# Minibinder design against a HepT-like protein

The target was a HepT-like domain-containing protein from Carboxydothermus. The site comprised its N-terminal helix, its C-terminal end and a short intervening helical stretch, faced by a three-helix binder of 82 residues.

Target sequence: MTPRDIMIISARIKEELKNIKKLEDELIEKGYYSGQKNLKKILSGDSFIIRAVASILHDIYVCIENIFKIIAREFDGKVPASENWHKELLLQMALDIDGVRKRVISRELWEKLEELRGFRHVFRNVYGFNLNEEKILALLIKLPDTLRLFFAEIEEFIEFLQKSVADRE

Starting binder: SLEKEYRATLNPKQKKIFDKVLKASKKIEKAYKKKGKKLLKKLKKSGKYSDDEIERIMRKLRMKGIVIEFRVIERGMKLMEQ

Folding the sequences together gives this model.
Amino acid sequence: MTPRDIMIISARIKEELKNIKKLEDELIEKGYYSGQKNLKKILSGDSFIIRAVASILHDIYVCIENIFKIIAREFDGKVPASENWHKELLLQMALDIDGVRKRVISRELWEKLEELRGFRHVFRNVYGFNLNEEKILALLIKLPDTLRLFFAEIEEFIEFLQKSVADRE
Amino acid sequence: SLEKEYRATLNPKQKKIFDKVLKASKKIEKAYKKKGKKLLKKLKKSGKYSDDEIERIMRKLRMKGIVIEFRVIERGMKLMEQ
């Protein structure tokens, strides 16, 4: 793997991190990132707001998955393609791959992302008017901690990549 | 390819900078590989160095090339953000 490859991979990952930050900022600007009591009031019975928030949660996870696909393709040489590829890809990021790379995400982050992955599956397979308000509220409450941990662990992985090329040669 | 996929996301101004950065990085890599071949041949012919000492010397040369490549790439990526 060349310095050019590492810098392109890092740049693509950083672009997706910016996309996630933009989506997070949209939630903050609209007041959907505030304390639990405000979220219950905001989401109560408003199908339009519920759909908008659900769409943003879905898009955040799509960005996260795009990062994982980049890593799986470029380092692992295998992107899961089975019927269960979403679950397999997320699990793959939480595993050390001997002789290839350290795990990308911790066990703690993996557990938090499993909840978002599960929601993404439901979001894609039900009509928007059937979305569960309580599930969306629970995800929104947890989202700041999940993304804080995600940003920290992905930035750490990028630093590891750059360091490993410098040491290998 | 990784380079092709990334390039497709760039605007025309960014594509110009990116292409120049890739070309410069590849030129540095080729130059340092050539320097490495010459240095390795010289070190072996000298008879003054162990295999381990040769590897340390060769690693330092490769590291110099890699650092220069990262510097060129980082500078180009900053320009693409403007």
């Amino acid at each position: 793997m060349t310095p050019r490859d590492i810098m392109i991979i890092s740049a693509r990952i950083k672009e997706e991190l910016k996309n996630i930050k933009k989506l997070e900022d949209e939630l903050i600007e609209k007041g959907y990132y505030s304390g639990q009591k405000n979220l219950k009031k905001i989401l109560s019975g408003d199908s339009f707001i519920i759909r908008a928030v659900a769409s943003i949660l879905h898009d955040i996870y799509v960005c996260i998955e795009n990062i994982f696909k980049i890593i799986a393709r470029e380092f692992d040489g295998k992107v899961p393609a089975s019927e269960n590829w979403h679950k397999e890809l997320l699990l793959q990021m939480a595993l050390d791959i001997d002789g290839v790379r350290k795990r990308v995400i911790s066990r703690e982050l993996w557990e938090k992302l499993e909840e978002l992955r599960g929601f993404r599956h439901v979001f894609r397979n039900v009509y928007g008017f059937n979305l569960n308000e309580e599930k969306i509220l629970a995800l929104l409450i947890k989202l700041p901690d999940t993304l804080r941990l995600f940003f920290a662990e992905i930035e750490e992985f990028i630093e590891f990549l750059q360091k490993s090329v410098a040491d290998r040669e | 390819s990784l380079e092709k996929e990334y390039r497709a996301t760039l605007n025309p101004k960014q594509k110009k900078i990116f292409d120049k950065v890739l070309k410069a990085s590849k030129k540095i890599e080729k130059a340092y590989k050539k320097k490495g071949k010459k240095l390795l041949k010289k070190l072996k012919k000298s008879g003054k160095y162990s295999d381990d000492e040769i590897e340390r010397i060769m690693r330092k040369l490769r590291m110099k090339g890699i650092v220069i490549e990262f510097r060129v790439i980082e500078r180009g990526m900053k320009l693409m953000e403007q």

All structures were computed, and outcomes reflect predicted interface scores, not measured affinities. Each round made replacements in the best binder so far, called the template.

## Around target Pro3 and Arg4

Round 1 combined Lys26Thr, Arg59Glu, Ile66Val and Phe70Leu. Lys26 had touched target Arg4, Arg59 target Glu169, and Ile66 and Phe70 target Pro3 and Val165, with Phe70 also reaching Met7. Predicted binding was greatly reduced. Thr26 only grazed target Arg4, Glu59 shifted to Arg168, and Leu70 lacked the Met7-to-Val165 span, reaching only Pro3 and Met7. Thinner packing may have contributed.

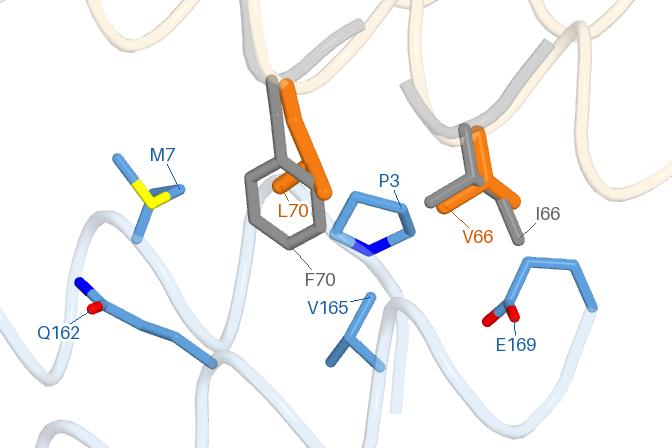
Phe70Leu and Ile66Val near target Pro3, Met7 and Val165, with old side chains gray, new ones orange and target residues blue. In every panel, a dashed line is a polar contact in that particular model; the text follows the consensus of the predictions, so the two can differ.

Round 2 introduced Tyr6Lys and Glu69Trp. Tyr6 had rested on target Ile8, Ala11 and Arg12, while Glu69 touched Pro3 and formed a salt bridge with Arg4. The variant was far inferior by the score. No reliable pose emerged, possibly because lysine replaced aromatic packing with a positive charge near target Arg12, or because tryptophan was too bulky.

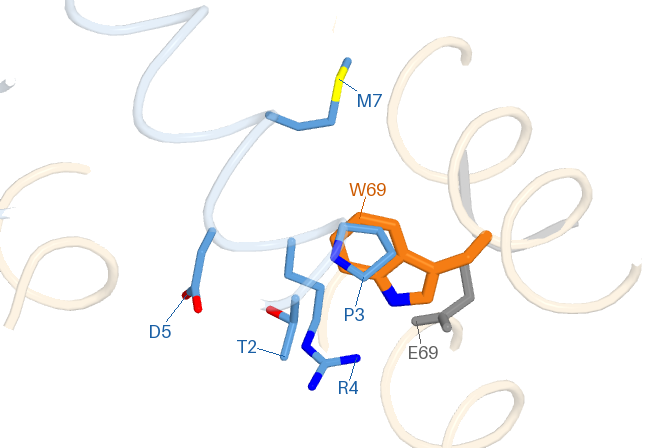
Glu69Trp near target Pro3 and Arg4, overlaid on the template's pose.

In round 3, Glu29Leu replaced another salt-bridge partner of target Arg4, and Ile73Met altered a residue lying against target Pro3, Arg4 and Met7. The predicted effect was strongly negative. The binder's placement became uncertain. Loss of the charge pair was a plausible cause, though flexible methionine may also have fitted poorly.

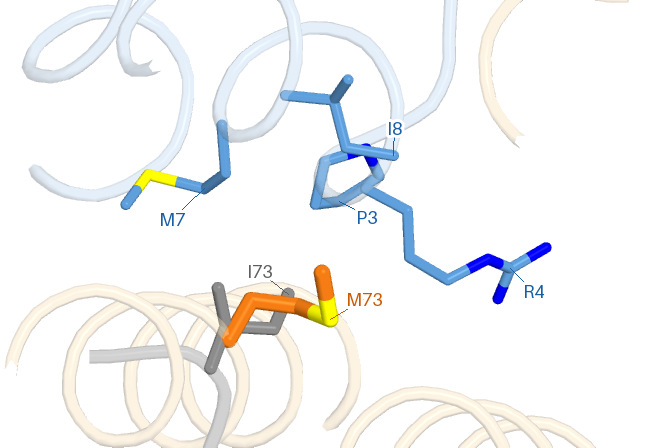
Ile73Met beside target Pro3, Arg4, Met7 and Ile8.

Round 4 tested Lys26Asp and Glu29Tyr, where the old residues had respectively packed against and paired with target Arg4. Predicted binding again fell sharply, and the starting design remained the template. The pose was unresolved, but the result suggested that an acid at 26 could not stand in for Glu29.

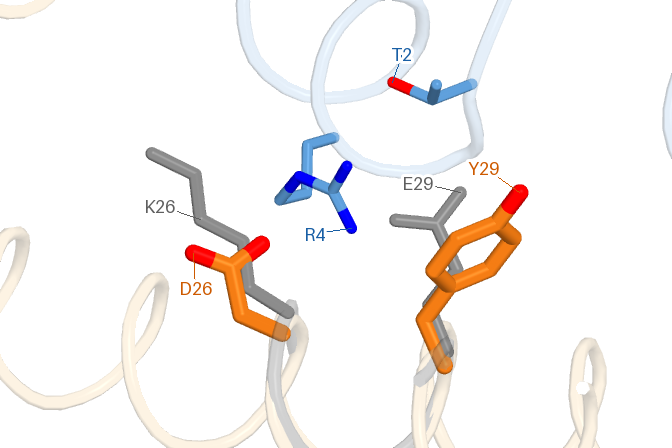
Lys26Asp and Glu29Tyr near target Thr2 and Arg4, overlaid on the template's pose.

## Helix 3 along target Met7, Gln162 and Lys18

Round 5 paired Ile73Leu with Met77Ala. Ile73 had covered target Pro3, Arg4 and Met7, whereas Met77 scarcely reached Met7. The variant was superior by the score and became the template. Leu73 kept the same partners, and both Ala77 and binder Phe18 now packed on target Met7. Binder Phe70 lost that contact, and Leu22 left target Arg4. The smaller alanine may have let the helices settle closer around Met7.

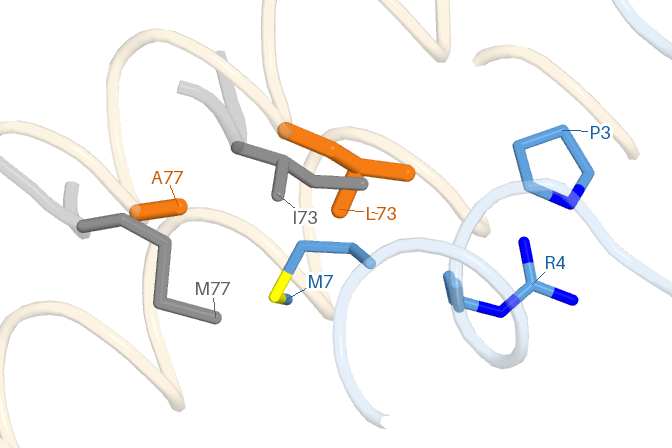
Ile73Leu and Met77Ala beside target Pro3, Arg4 and Met7.

Round 6 made Phe70Leu and Glu74Asn. Phe70 by then lay on target Ile6 and Gln162, and binder Glu74 just brushed Gln162. Predicted binding was improved, and both replacements were kept. Leu70 packed on target Pro3 and Val165, Asn74 hydrogen-bonded to Gln162, and binder Leu22 regained target Arg4. Since Phe70Leu had also appeared in round 1, its value probably depended on the accompanying changes.

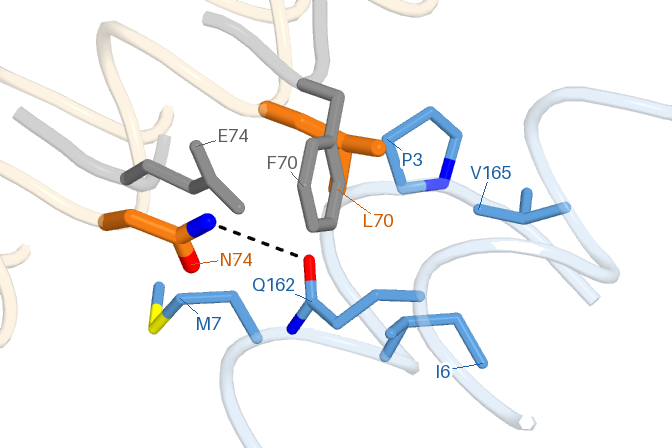
Phe70Leu and Glu74Asn near target Pro3, Gln162 and Val165.

In round 7, Lys26Leu changed a contact with target Arg4, and Glu81Leu removed a salt bridge to target Lys18. Predicted binding was essentially unchanged, so the template stayed. Leu26 still packed on target Arg4, while Leu81 touched Ala11 and made a backbone hydrogen bond to Lys18. These contacts may have offset the missing charge pair.

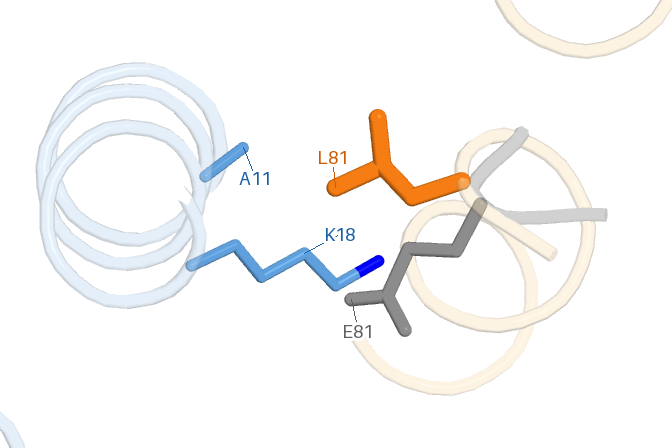
Glu81Leu beside target Ala11 and Lys18.

## Along the target's N-terminal helix

Round 8 combined Leu2Val and Arg59Pro. Leu2 had nestled among target Asp5, Ile8, Ile9 and Glu74, while Arg59 lightly touched Asp167 and Arg168. The pair was expected to hurt binding badly. Val2 reached only target Ile8, and Pro59 made no lasting contact. Valine was probably too short, and proline may have distorted helix 3.

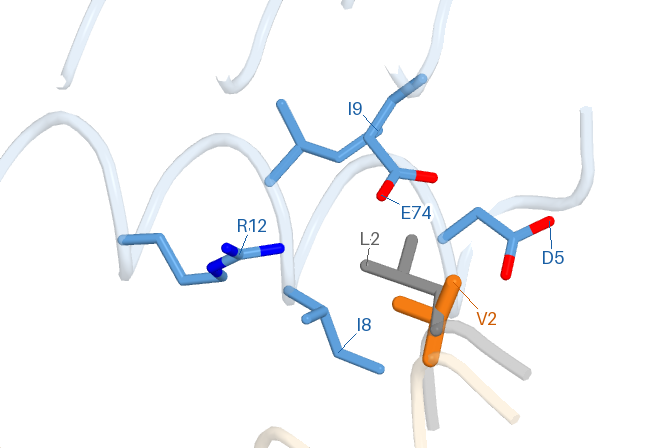
Leu2Val among target Asp5, Ile8, Ile9, Arg12 and Glu74.

Round 9 introduced Glu3Tyr and Glu81Lys. Glu3 had paired with target Arg4, touched Ile8 and sat near the like-charged Asp5; Glu81 had paired with target Lys18. The predicted effect was negative. Tyr3 packed on target Arg4 and Ile8 and hydrogen-bonded to Asp5, but Lys81 lost contact. Repulsion from target Lys18 could explain why lysine fared worse than leucine had, although Tyr3 was a confounder.

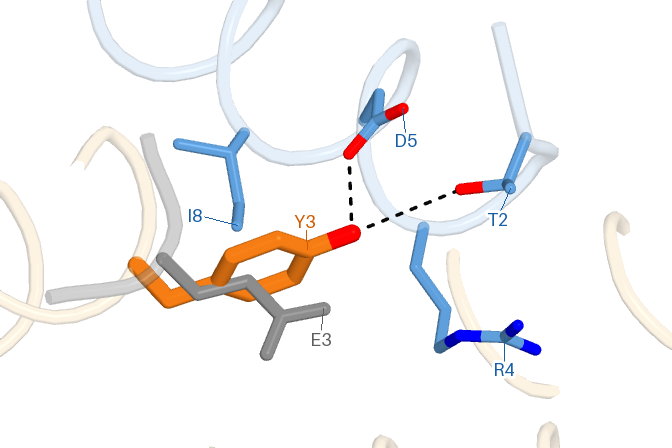
Glu3Tyr near target Arg4, Asp5 and Ile8.

In round 10, Glu29Asp shortened a salt-bridge partner of target Arg4, and Ala77Pro changed a contact with target Met7. This design was far inferior by the score. Both interactions persisted, so the contacts did not explain the drop. Proline, which cannot donate a backbone hydrogen bond, may have strained helix 3.

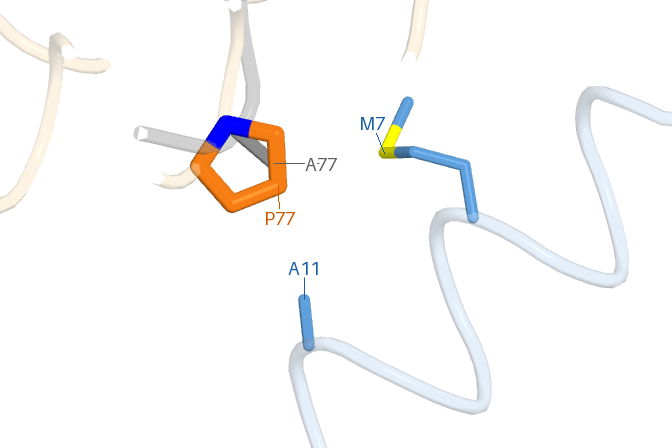
Ala77Pro beside target Met7 and Ala11.

Round 11 tested Phe18Tyr and Ala77Met. Both old residues had touched target Met7, and Phe18 also Ile8. Predicted binding was reduced, leaving the round 6 template in place. Tyr18 retained only target Ile8, Met77 touched Met7, and binder Asn74 traded its hydrogen bond to target Gln162 for packing on Met7. Added bulk probably crowded this patch.

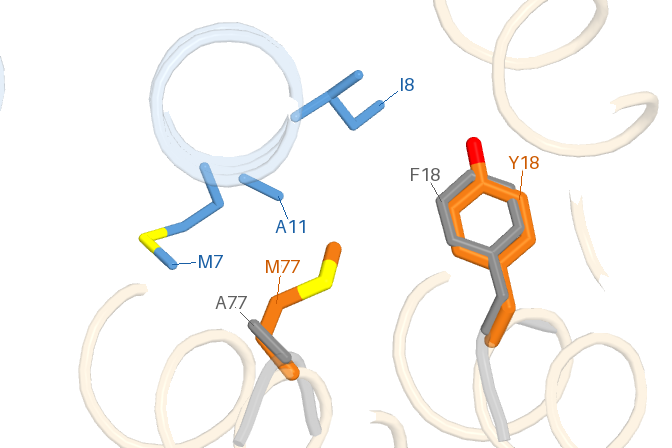
Phe18Tyr and Ala77Met around target Met7, Ile8 and Ala11.

## The target's C-terminal end

Round 12 made Val21Ala, Lys26Arg, Met63Lys and Val67Leu. Val21 had grazed target Met7, Lys26 touched Arg4, Met63 touched Ala166, and Val67 had no consistent partner. The predicted effect was positive, and all four entered the template. Lys63 kept target Ala166 and added a salt bridge to Asp167, while Leu67 also reached Ala166. These gains plausibly outweighed Ala21's lost contact, Arg26's like charge beside target Arg4, and the loss of binder Glu3's bridge to that arginine.

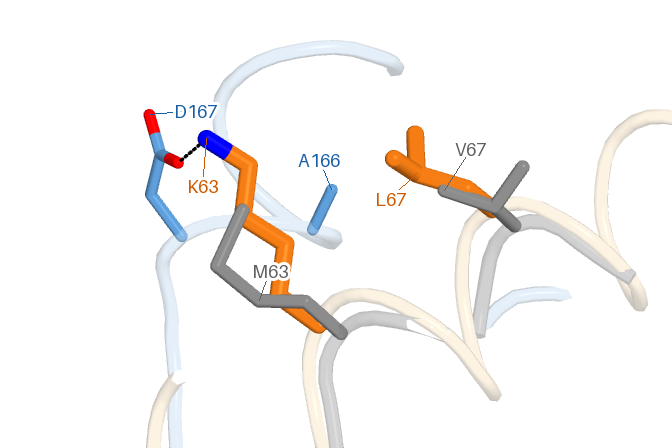
Met63Lys and Val67Leu beside target Ala166 and Asp167.

Round 13 paired Glu55Met with Glu69Met. Glu55 had sat near the like-charged target Glu169, and Glu69 had engaged target Pro3 and Arg4. The predicted effect was neutral, and neither was kept. Met55 had no stable partner, and Met69 held only target Pro3. Binder Arg62 exchanged its bridge to target Glu169 for a hydrogen bond to the Arg168 backbone. Relieved repulsion may have balanced the lost bridges.

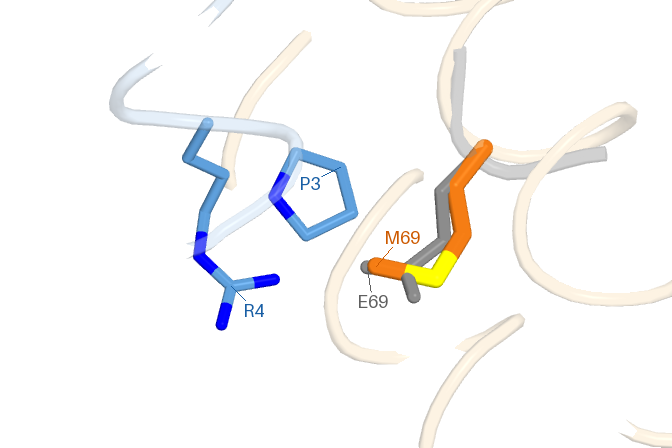
Glu69Met beside target Pro3 and Arg4.

In round 14, Lys44Arg altered a residue away from the interface, and Ile66Val one touching target Pro3, Val165 and Ala166. The variant scored about level with the template, which was retained. Arg44 remained uninvolved and Val66 kept the same partners, although binder Arg62 lost its bridge to target Glu169. Valine apparently sufficed here.

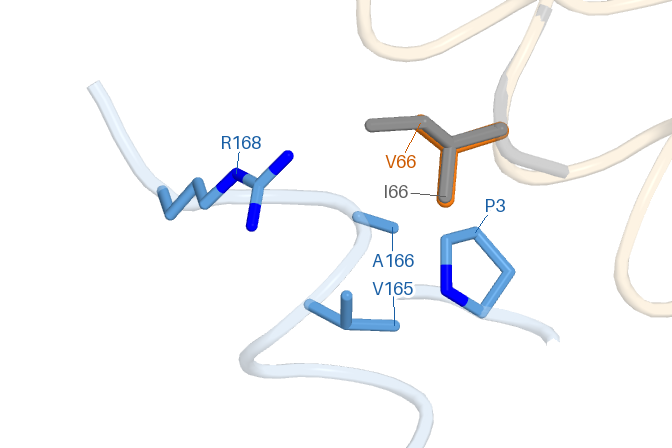
Ile66Val against target Pro3, Val165 and Ala166.

## Contacts across the three binder helices

Round 15 combined Leu2Asn, Glu29Asp, Arg62Lys and Ala77Gly. Leu2 had packed among target Asp5, Ile8, Ile9 and Glu74, and Ala77 on Met7; Glu29 and Arg62 had paired with target Arg4 and Glu169, respectively. Predicted binding was severely reduced. No dependable pose was found. Polar asparagine in a packing position, a shorter acid and helix-loosening glycine could each have contributed.

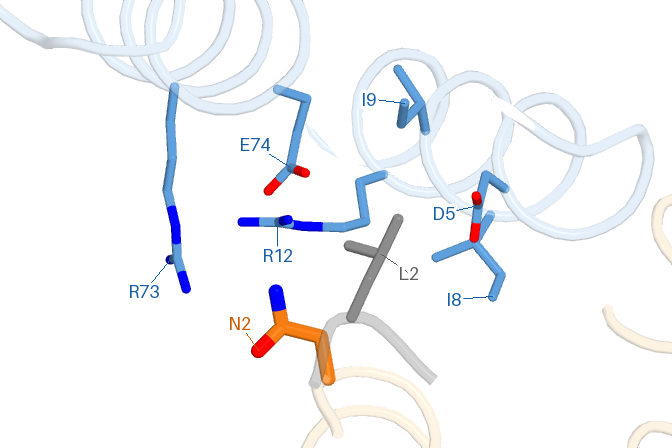
Leu2Asn near target Asp5, Ile8, Ile9 and Glu74, overlaid on the template's pose.

Round 16 introduced Leu22Val and Arg56Lys. Leu22 had leaned on target Arg4, while Arg56 had no regular contact. Predicted binding changed little, and the template stood. Val22 only skimmed target Arg4, Lys56 stayed uninvolved, and binder Tyr6 lost a hydrogen bond to target Glu15, suggesting that these contacts were secondary.

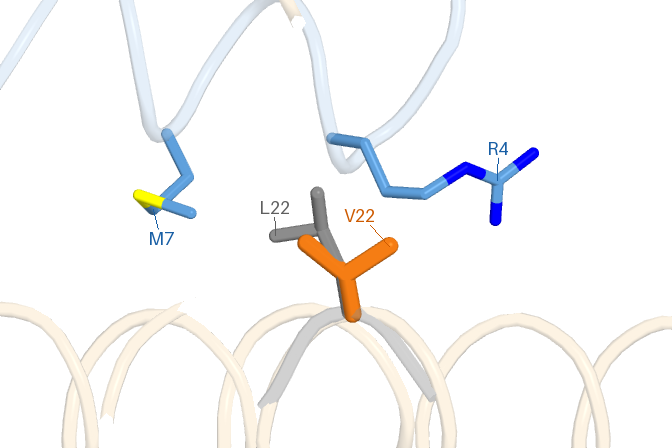
Leu22Val near target Arg4 and Met7.

## The resulting interface

The round 12 design was the best overall, far superior to the start by the score, with a confidently predicted interface. It carried Val21Ala, Lys26Arg, Met63Lys, Val67Leu, Phe70Leu, Ile73Leu, Glu74Asn and Met77Ala.

Final binder: SLEKEYRATLNPKQKKIFDKALKASRKIEKAYKKKGKKLLKKLKKSGKYSDDEIERIMRKLRKKGILIELRVLNRGAKLMEQ

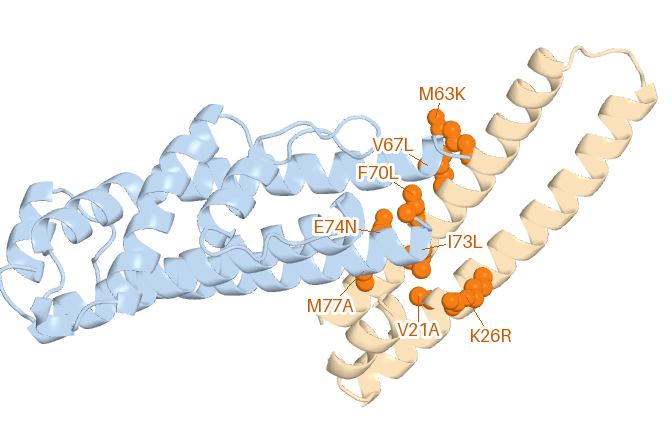
The final complex, with the target pale blue, the binder pale orange and side chains differing from the start as orange spheres.

Because replacements were always made together, individual preferences remained inferences. The predictions favored hydrophobic coverage of the target's N-terminal helix: binder Leu2, Tyr6 and Phe18 around target Ile8, and Leu73 with a small Ala77 against target Met7. At the target's C-terminal end, they favored aliphatic side chains at binder positions 66, 67 and 70 over target Val165 and Ala166, with Asn74 bonding to target Gln162 and Lys63 pairing with target Asp167.

They also favored keeping binder Glu29 opposite target Arg4, as every variant that changed it scored far lower. The bridges from binder Glu69 and Arg62 appeared more dispensable. Changes expected to hurt included shorter or polar residues at binder position 2, lysine at 6 or 81, extra bulk around target Met7, and proline or glycine within helix 3.